# Side-chain swaps in a nanobody against a gammaproteobacterial phage protein

The target was a phage protein from Gammaproteobacteria, or possibly one domain of it, and the binder was a 119-residue nanobody. A structure prediction model supplied every pose and every effect on binding described here; nothing was measured.

Target sequence: MTLNVYIDDQLLAIDIPPEVLEHGEDFFAKMDRDMDLGWKIGPTYVEDPDQTMRVQIAADKMVTAMDTDNRTLLSLMAGYIVTRIPDVKAVRIADGDPLATEIITA

Starting nanobody: EVQLVESGGGLVQPGGSLRLSCAASGRLFGYYAMGWFRQAPGQEREFVALINGEGTSTDYSDSAKGRFTISRDNAKNTVYLQMNSLKPEDTGVYFCAAGVEYDRSFDYWGQGTQVTVSS

Computed backbone of the complex, before any changes:
């Protein structure tokens, strides 16, 4: 399975291994529990992020993973997005503003 | 959930070697960063070594560099710490830890294995 990610004018197809989709819920649930305690996004602290913000947080972590060549983190964050937004078509990353990242469903 | 069980601790003379093992349970072992920490009596727990999920990147404390080697075998769900040139200062309880790499924190910990370096 792949997730399409737009960064500037560049489209990237992020591969999500079947094992992440089949067995990754413990990771995704842990990420949700961590975000339940509040999360810092850039200069902003959010005490109880909604589903859109949680996906924006995961998208921001995908950018970090790409910048550091961390393929396992990249796959996990993409897996989080597709499991929490099953109808997702793509994510459009907002450079420098994680909370402006668009989730494209149809 | 990841459960971690350390083994391989014991009593060793200065200059000796030990190999610690950490058996992990659960799925997606290769997606966890793994670390070794140690704690001497009356001291805070201190970082010893870290290995990423793929096993391609490692990091060591200053006291461990050149003497200790962290490795992992993802087929066996196991992480290792090879400890060479052991010193009395290395004495303590050694803990295995696991975490997801989006934060540099470790969320899962073993019970620890005792390492004692004395003559």
């Amino acid at each position: 399975m792949t997730l399409n990610v737009y960064i500037d004018d560049q489209l990237l197809a992020i591969d999500i291994p079947p094992e992440v989709l089949e067995h990754g819920e413990d990771f995704f649930a842990k990420m949700d529990r961590d975000m339940d305690l509040g999360w810092k996004i850039g200069p902003t602290y959010v005490e109880d992020p909604d589903q859109t913000m949680r996906v924006q947080i995961a998208a921001d972590k995908m950018v970090t993973a790409m910048d550091t060549d961390n393929r396992t983190l990249l796959s996990l964050m993409a897996g989080y997005i597709v499991t929490r937004i099953p109808d997702v078509k793509a994510v459009r990353i907002a450079d420098g503003d994680p909370l402006a990242t668009e989730i494209i469903t149809a | 959930e990841v459960q971690l069980v350390e083994s391989g601790g014991g009593l060793v003379q200065p200059g000796g070697s030990l190999r610690l093992s950490c058996a992990a349970s659960g799925r997606l072992f290769g997606y966890y960063a793994m670390g070794w920490f140690r704690q001497a009596p009356g001291q805070e727990r201190e970082f010893v070594a870290l290995i990423n999920g793929e096993g391609t990147s490692t990091d060591y404390s200053d006291s461990a560099k050149g003497r200790f080697t962290i490795s992992r075998d993802n087929a066996k769900n196991t992480v290792y710490l090879q400890m060479n040139s052991l010193k009395p200062e290395d004495t303590g309880v050694y803990f295995c830890a696991a975490g997801v790499e989006y934060d540099r924190s470790f969320d899962y910990w073993g019970q620890g294995t005792q390492v004692t370096v004395s003559s």

The site was largely helical, with nonpolar target residues such as Phe27, Met31 and Leu76 among charged ones such as Glu19, Lys30 and Asp34. All three complementarity-determining regions (CDRs) reached it. Numbering is sequential along each chain, and swaps always refer to the binder. Each variant was made from, and compared with, the running best, initially the starting nanobody.

## Tyr31Lys/Tyr32Phe/Asp107Gly

In CDR1, Tyr31 hydrogen-bonded to target Glu19 and lay against Val20, Phe27, Thr72 and Leu76, while Tyr32 touched target Phe27. Asp107 in CDR3 formed a salt bridge with target Lys30. Predicted affinity decreased sharply, and the variant could not be placed reliably. Losing the Tyr31 ring, the salt bridge or both may have been responsible.

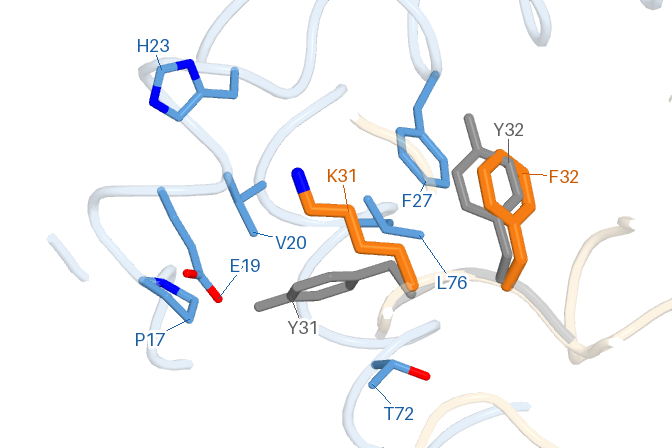
Tyr31Lys and Tyr32Phe overlaid on the earlier pose near target Glu19 and Phe27, with old side chains gray, new ones orange and target residues blue. Only one of the repeated predictions is pictured each time, with dashes for its possible hydrogen bonds; the text goes by what most predictions agree on, which may be fewer bonds.

## Tyr32Arg/Tyr108Trp

Tyr32 rested on target Phe27, whereas Tyr108 in CDR3 had no consistent partner. The variant was expected to be a weaker binder, and its pose was uncertain. Arginine may have been a poor substitute in an aromatic pairing.

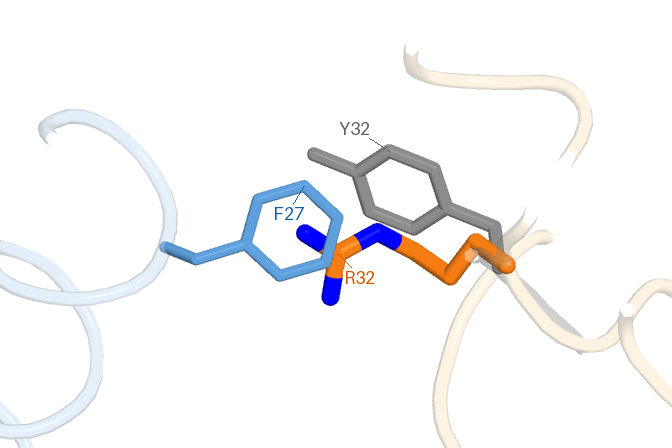
Tyr32Arg overlaid on the earlier pose beside target Phe27.

## Arg27Trp/Tyr31Trp

Arg27 in CDR1 lay against target His23, and Tyr31 spanned target Glu19 and its nonpolar neighbors. These swaps were predicted to impair binding and gave no dependable pose. Tryptophan kept an aromatic surface at position 31, but was bulkier and lacked the hydroxyl.

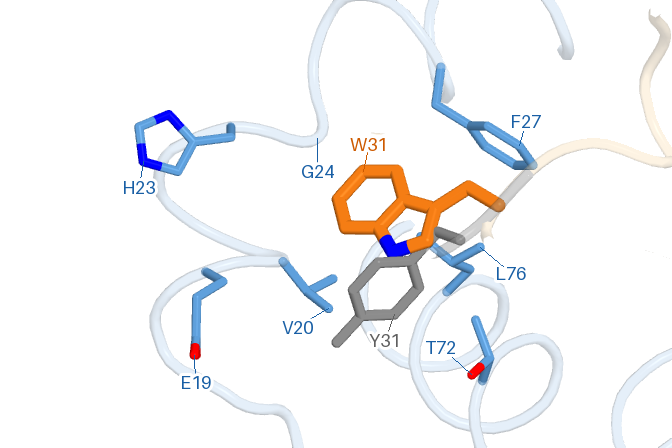
Tyr31Trp among target Glu19, Val20, Phe27 and Leu76.

## Arg27Lys/Tyr31Ser

The same contacts were at stake: Arg27 with target His23, and Tyr31 with the patch around target Glu19. The variant scored far below the running best, with its placement unresolved. Serine was probably too short to replace tyrosine, hydroxyl notwithstanding.

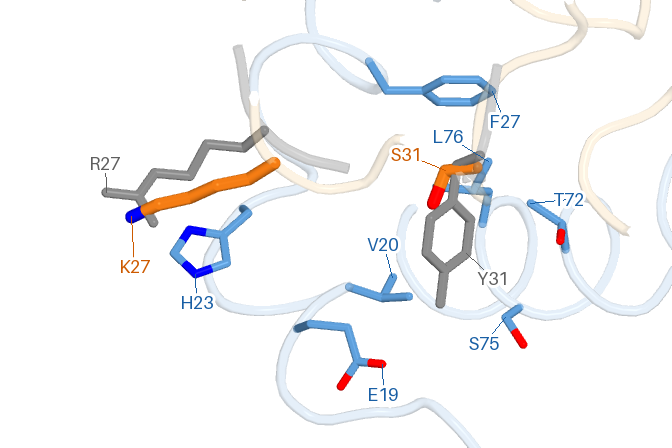
Tyr31Ser and Arg27Lys near target Glu19, His23 and Phe27.

## Leu28Ile/Gly30Ala/Glu54Arg

Leu28 in CDR1 contacted target Glu19, His23 and Phe27. Gly30 grazed target Thr72, against which Glu54 of CDR2 rested. Predicted affinity decreased greatly, and no trustworthy pose emerged. Altered CDR1 shape or charge reversal near target Arg71 could have explained this.

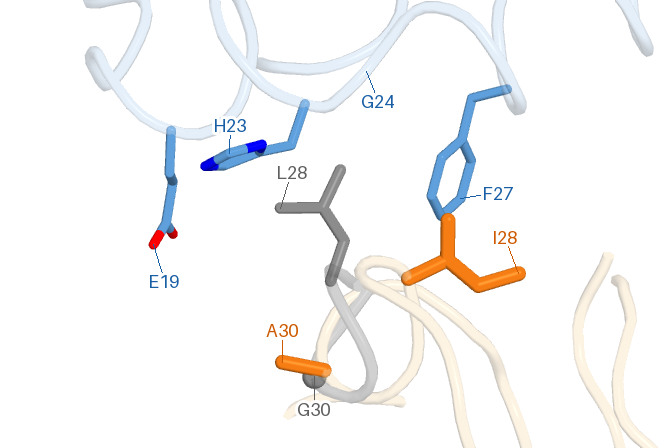
Leu28Ile and Gly30Ala overlaid on the earlier pose near target Glu19, His23 and Phe27.

## Arg27Phe/Gly30Ala/Tyr108Leu

Arg27 touched target His23, Gly30 skimmed target Thr72, and Tyr108 made no lasting contact. A much weaker binder was expected, with an uncertain pose. Gly30Ala again featured in a large loss, suggesting that the loop needed glycine's flexibility, although the swap was never tested alone.

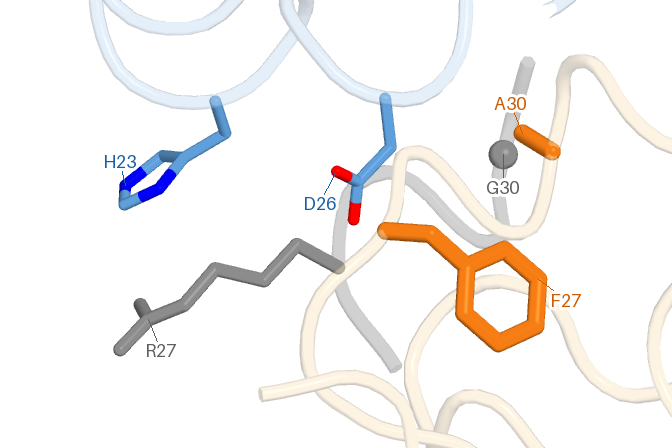
Arg27Phe and Gly30Ala with target His23 and Asp26.

## Tyr32Glu/Val100Ile/Tyr102Thr

Tyr32 and CDR3 Val100 both met target Phe27. Tyr102 lay against target Met31, Trp39 and Lys61 and hydrogen-bonded to Asp34. The combination was predicted to impair binding severely and could not be positioned reliably. Removing both rings probably sacrificed much nonpolar contact.

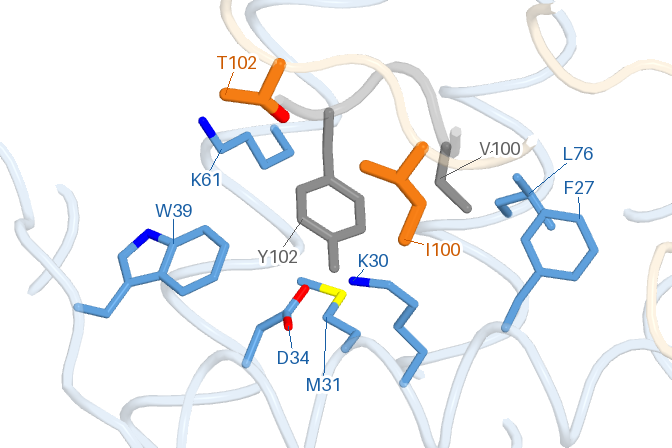
Tyr102Thr and Val100Ile overlaid on the earlier pose near target Phe27, Met31 and Trp39.

## Tyr32Arg/Val100Ile/Asp107Arg

Tyr32 and Val100 flanked target Phe27, and Asp107 paired with target Lys30. This variant scored far below the running best and lacked a credible pose. Arginine at 107 would have replaced attraction to the lysine with repulsion, one plausible cause.

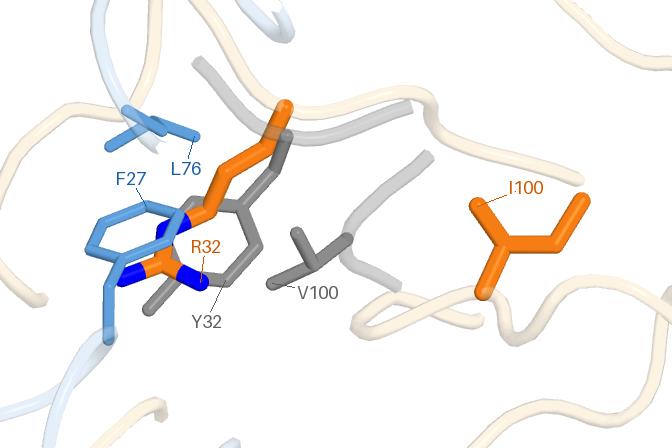
Tyr32Arg and Val100Ile overlaid on the earlier pose with target Phe27 and Leu76.

## Tyr31Arg/Glu101Gln

Tyr31 hydrogen-bonded to target Glu19, and Glu101 in CDR3 to target Asn70. Predicted affinity decreased steeply, leaving the pose in doubt. As with lysine earlier, a charge complementary to Glu19 apparently did not compensate for the missing ring, though Glu101Gln may also have contributed.

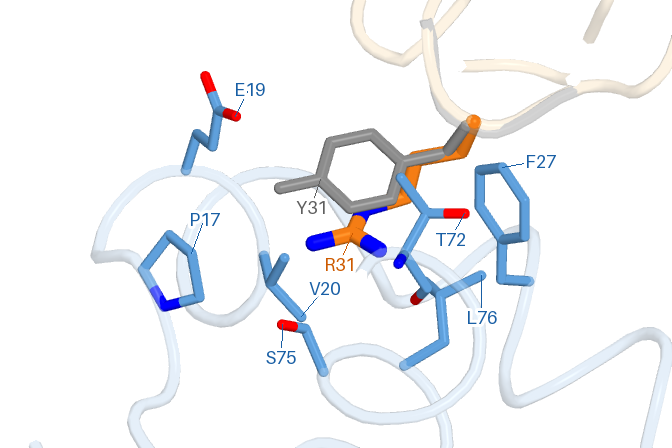
Tyr31Arg overlaid on the earlier pose near target Glu19, Phe27 and Leu76.

## Thr56Asn/Glu101Asp

Thr56 in CDR2 had no regular contact, while Glu101 hydrogen-bonded to target Asn70. The pair was predicted to improve binding and became the running best. Asn56 bonded to the backbone of target Asp69, the shorter Asp101 kept the Asn70 bond, and Tyr102 gained contact with target Leu73. Better anchoring on this target loop was a likely reason.

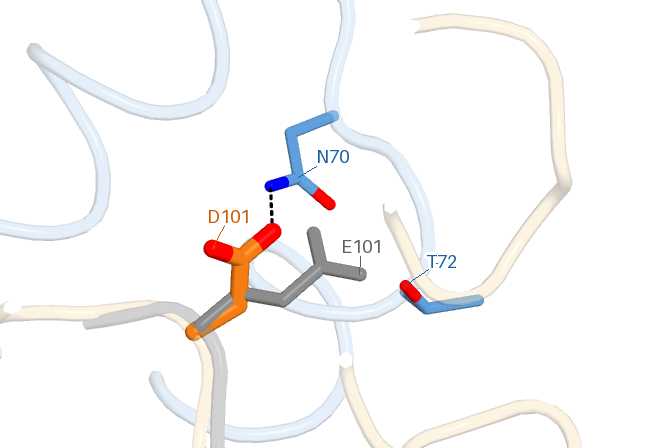
Glu101Asp beside target Asn70 and Thr72.

## Glu54Asp/Val100Leu/Tyr102Phe

Glu54 now rested on target Arg71, and Val100 on target Phe27. Tyr102 contacted target Met31, Trp39, Lys61, Leu73 and Met77, bonding to Asp34 and, through its backbone, to Lys61. The variant scored below the running best. Leu100 still met Phe27, but Asp54 only brushed the target and Phe102 retained just Leu73, suggesting a poorly seated ring.

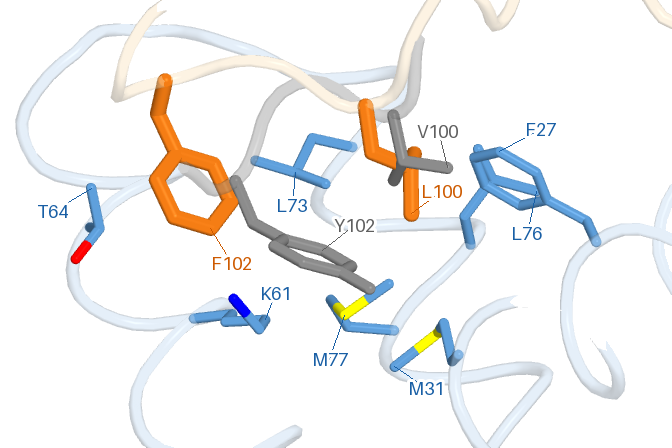
Tyr102Phe and Val100Leu near target Phe27, Met31 and Leu73, with the old binder overlaid on the new pose.

## Gly30Leu/Glu54Asp/Tyr102Phe

Gly30 grazed target Thr72, Glu54 touched target Arg71, and Tyr102 filled the hollow near target Met31. A weaker binder was expected. Leu30 reached Thr72, Asp54 formed a salt bridge with Arg71, and Phe102 kept most of the nonpolar contacts. However, both hydrogen bonds at 102 disappeared, as did a backbone bond from binder Glu1 to target Asp26, perhaps outweighing the gains.

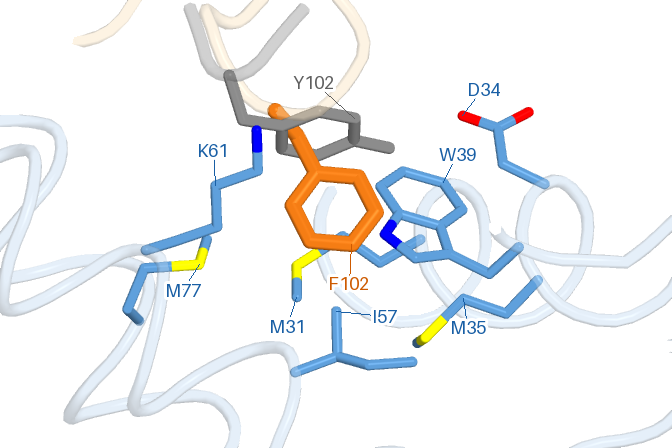
Tyr102Phe among target Met31, Trp39, Lys61 and Met77.

## Leu28Ala/Tyr32Gln/Tyr102Asp

Leu28 and Tyr32 covered target Phe27, and Tyr102 occupied the methionine-lined hollow. Predicted affinity decreased drastically, with no reliable pose. Each swap removed nonpolar surface, and aspartate would probably have been costly to bury.

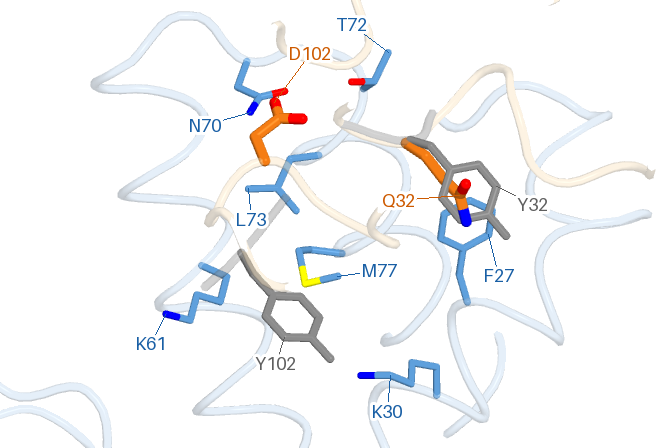
Tyr102Asp and Tyr32Gln overlaid on the earlier pose near target Phe27, Lys61 and Met77.

## Val100Leu/Tyr102Phe

Val100 touched target Phe27, while Tyr102 combined ring contacts with a bond to target Asp34. These swaps were predicted to impair binding. Leu100 additionally reached target Lys30, and Phe102 kept its backbone bond to target Lys61 but lost Asp34 and Trp39. Here, the new contact apparently did not offset those losses.

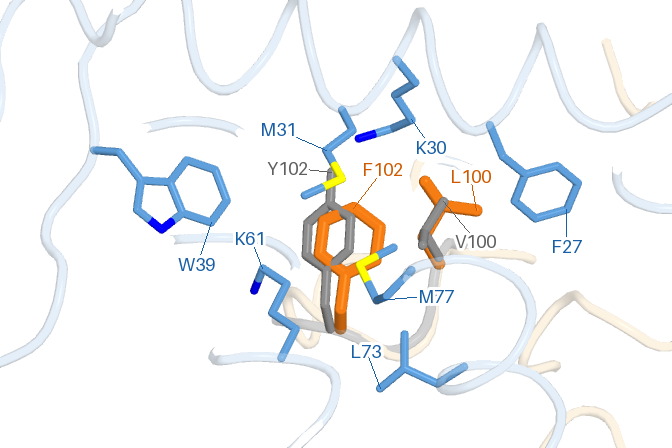
Tyr102Phe and Val100Leu with target Phe27, Lys30, Met31 and Lys61.

## Ala33Leu/Glu54Asp/Tyr102Phe

Ala33 in CDR1 had no stable target contact, Glu54 lay on target Arg71, and Tyr102 bonded to target Asp34 from its hollow. The variant scored above the running best and replaced it. Asp54 hydrogen-bonded to the backbone of target Arg71 and Thr72. Phe102 added target Met35 and Ile57 while keeping Trp39 and the Lys61 bond, and binder Asp103 gained a salt bridge with target Lys30.

The same swaps at 54 and 102 had scored lower alongside Gly30Leu. Leu33 made no steady contact itself, so it may have helped by shaping the loops, although the absence of Leu30 could also have mattered.

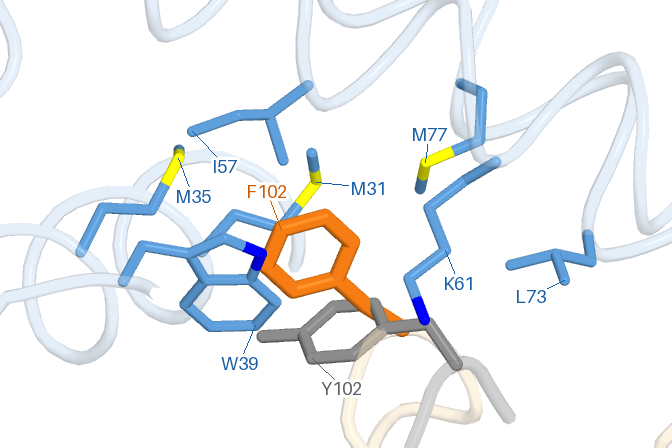
Tyr102Phe among target Met31, Met35, Trp39 and Ile57.

## Leu28Met/Val100Leu/Ser105Asn

Leu28 contacted target Glu19, His23 and Phe27, Val100 touched Phe27, and Ser105 in CDR3 hydrogen-bonded to target Lys30. Predicted affinity increased, and all three swaps were carried forward. Met28 added target Val20, and Leu100 extended to target Lys30 and Met31. Asn105 scarcely reached Lys30, and the Asp103 salt bridge vanished. Broader nonpolar contact probably outweighed these polar losses, though Val100Leu had not been sufficient in earlier combinations.

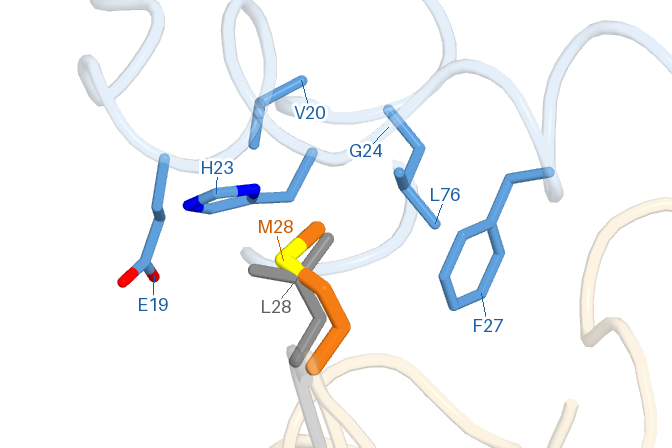
Leu28Met against target Glu19, Val20, His23 and Phe27.

## Arg27Leu/Asp103Arg

Arg27 now hydrogen-bonded to target His23. Asp103 in CDR3 rested on target Trp39, near the like-charged Asp34. The variant was expected to be a far weaker binder, and its pose was unresolved. Any relief of repulsion may have been outweighed by losing the His23 bond or by approaching target Lys30 with a positive charge.

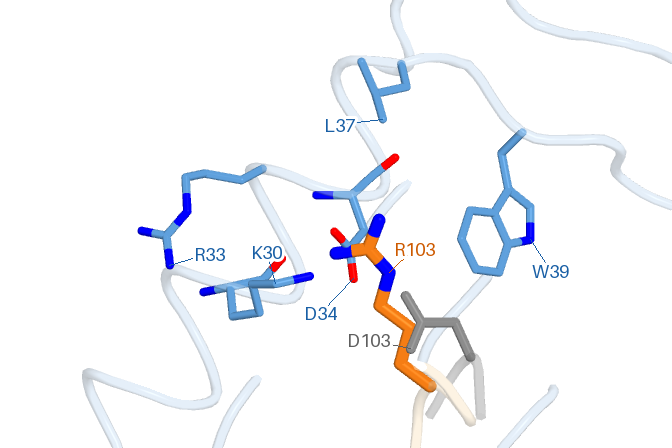
Asp103Arg overlaid on the earlier pose near target Lys30, Asp34 and Trp39.

## Tyr32Phe/Asp101Leu

Tyr32 lay on target Phe27, and Asp101 hydrogen-bonded to target Asn70. The variant scored far below the running best. Phe32 kept its contact, but Leu101 met target Lys30 and Met31 instead of Asn70. Leu100 gained target Asp26 but lost Met31, and Phe102 lost Met31 and Met35. Removing the polar anchor probably let CDR3 shift.

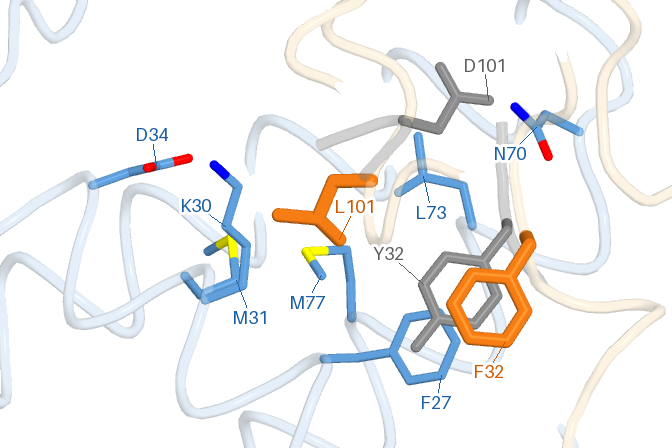
Asp101Leu and Tyr32Phe near target Phe27, Lys30, Met31 and Asn70.

## The final design and the target's preferences

The best design combined Leu28Met/Ala33Leu/Glu54Asp/Thr56Asn/Val100Leu/Glu101Asp/Tyr102Phe/Ser105Asn. It scored far above the starting nanobody and had a confidently predicted interface.

Final nanobody: EVQLVESGGGLVQPGGSLRLSCAASGRMFGYYLMGWFRQAPGQEREFVALINGDGNSTDYSDSAKGRFTISRDNAKNTVYLQMNSLKPEDTGVYFCAAGLDFDRNFDYWGQGTQVTVSS

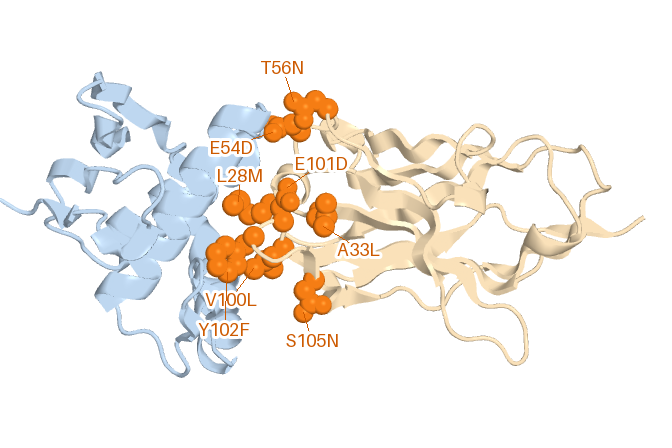
The final complex, with the target pale blue, the binder pale orange and side chains differing from the start as orange spheres.

Because swaps always came in groups, individual preferences remained inferences. The predictions favored covering target Phe27 with binder Met28, Tyr31, Tyr32 and Leu100, with Tyr31 also bonding to target Glu19. They favored an aromatic ring at 102 in the hollow around target Met31, Trp39 and Met77, where phenylalanine's advantage depended on accompanying swaps. Short polar side chains at 54, 56 and 101 suited target Asp69 to Thr72, while Arg27 and Asp107 paired with target His23 and Lys30, respectively.

The predictions argued against replacing Arg27, Gly30, Tyr31, Tyr32 or Asp107, against small polar residues at 102, and against a nonpolar residue at 101.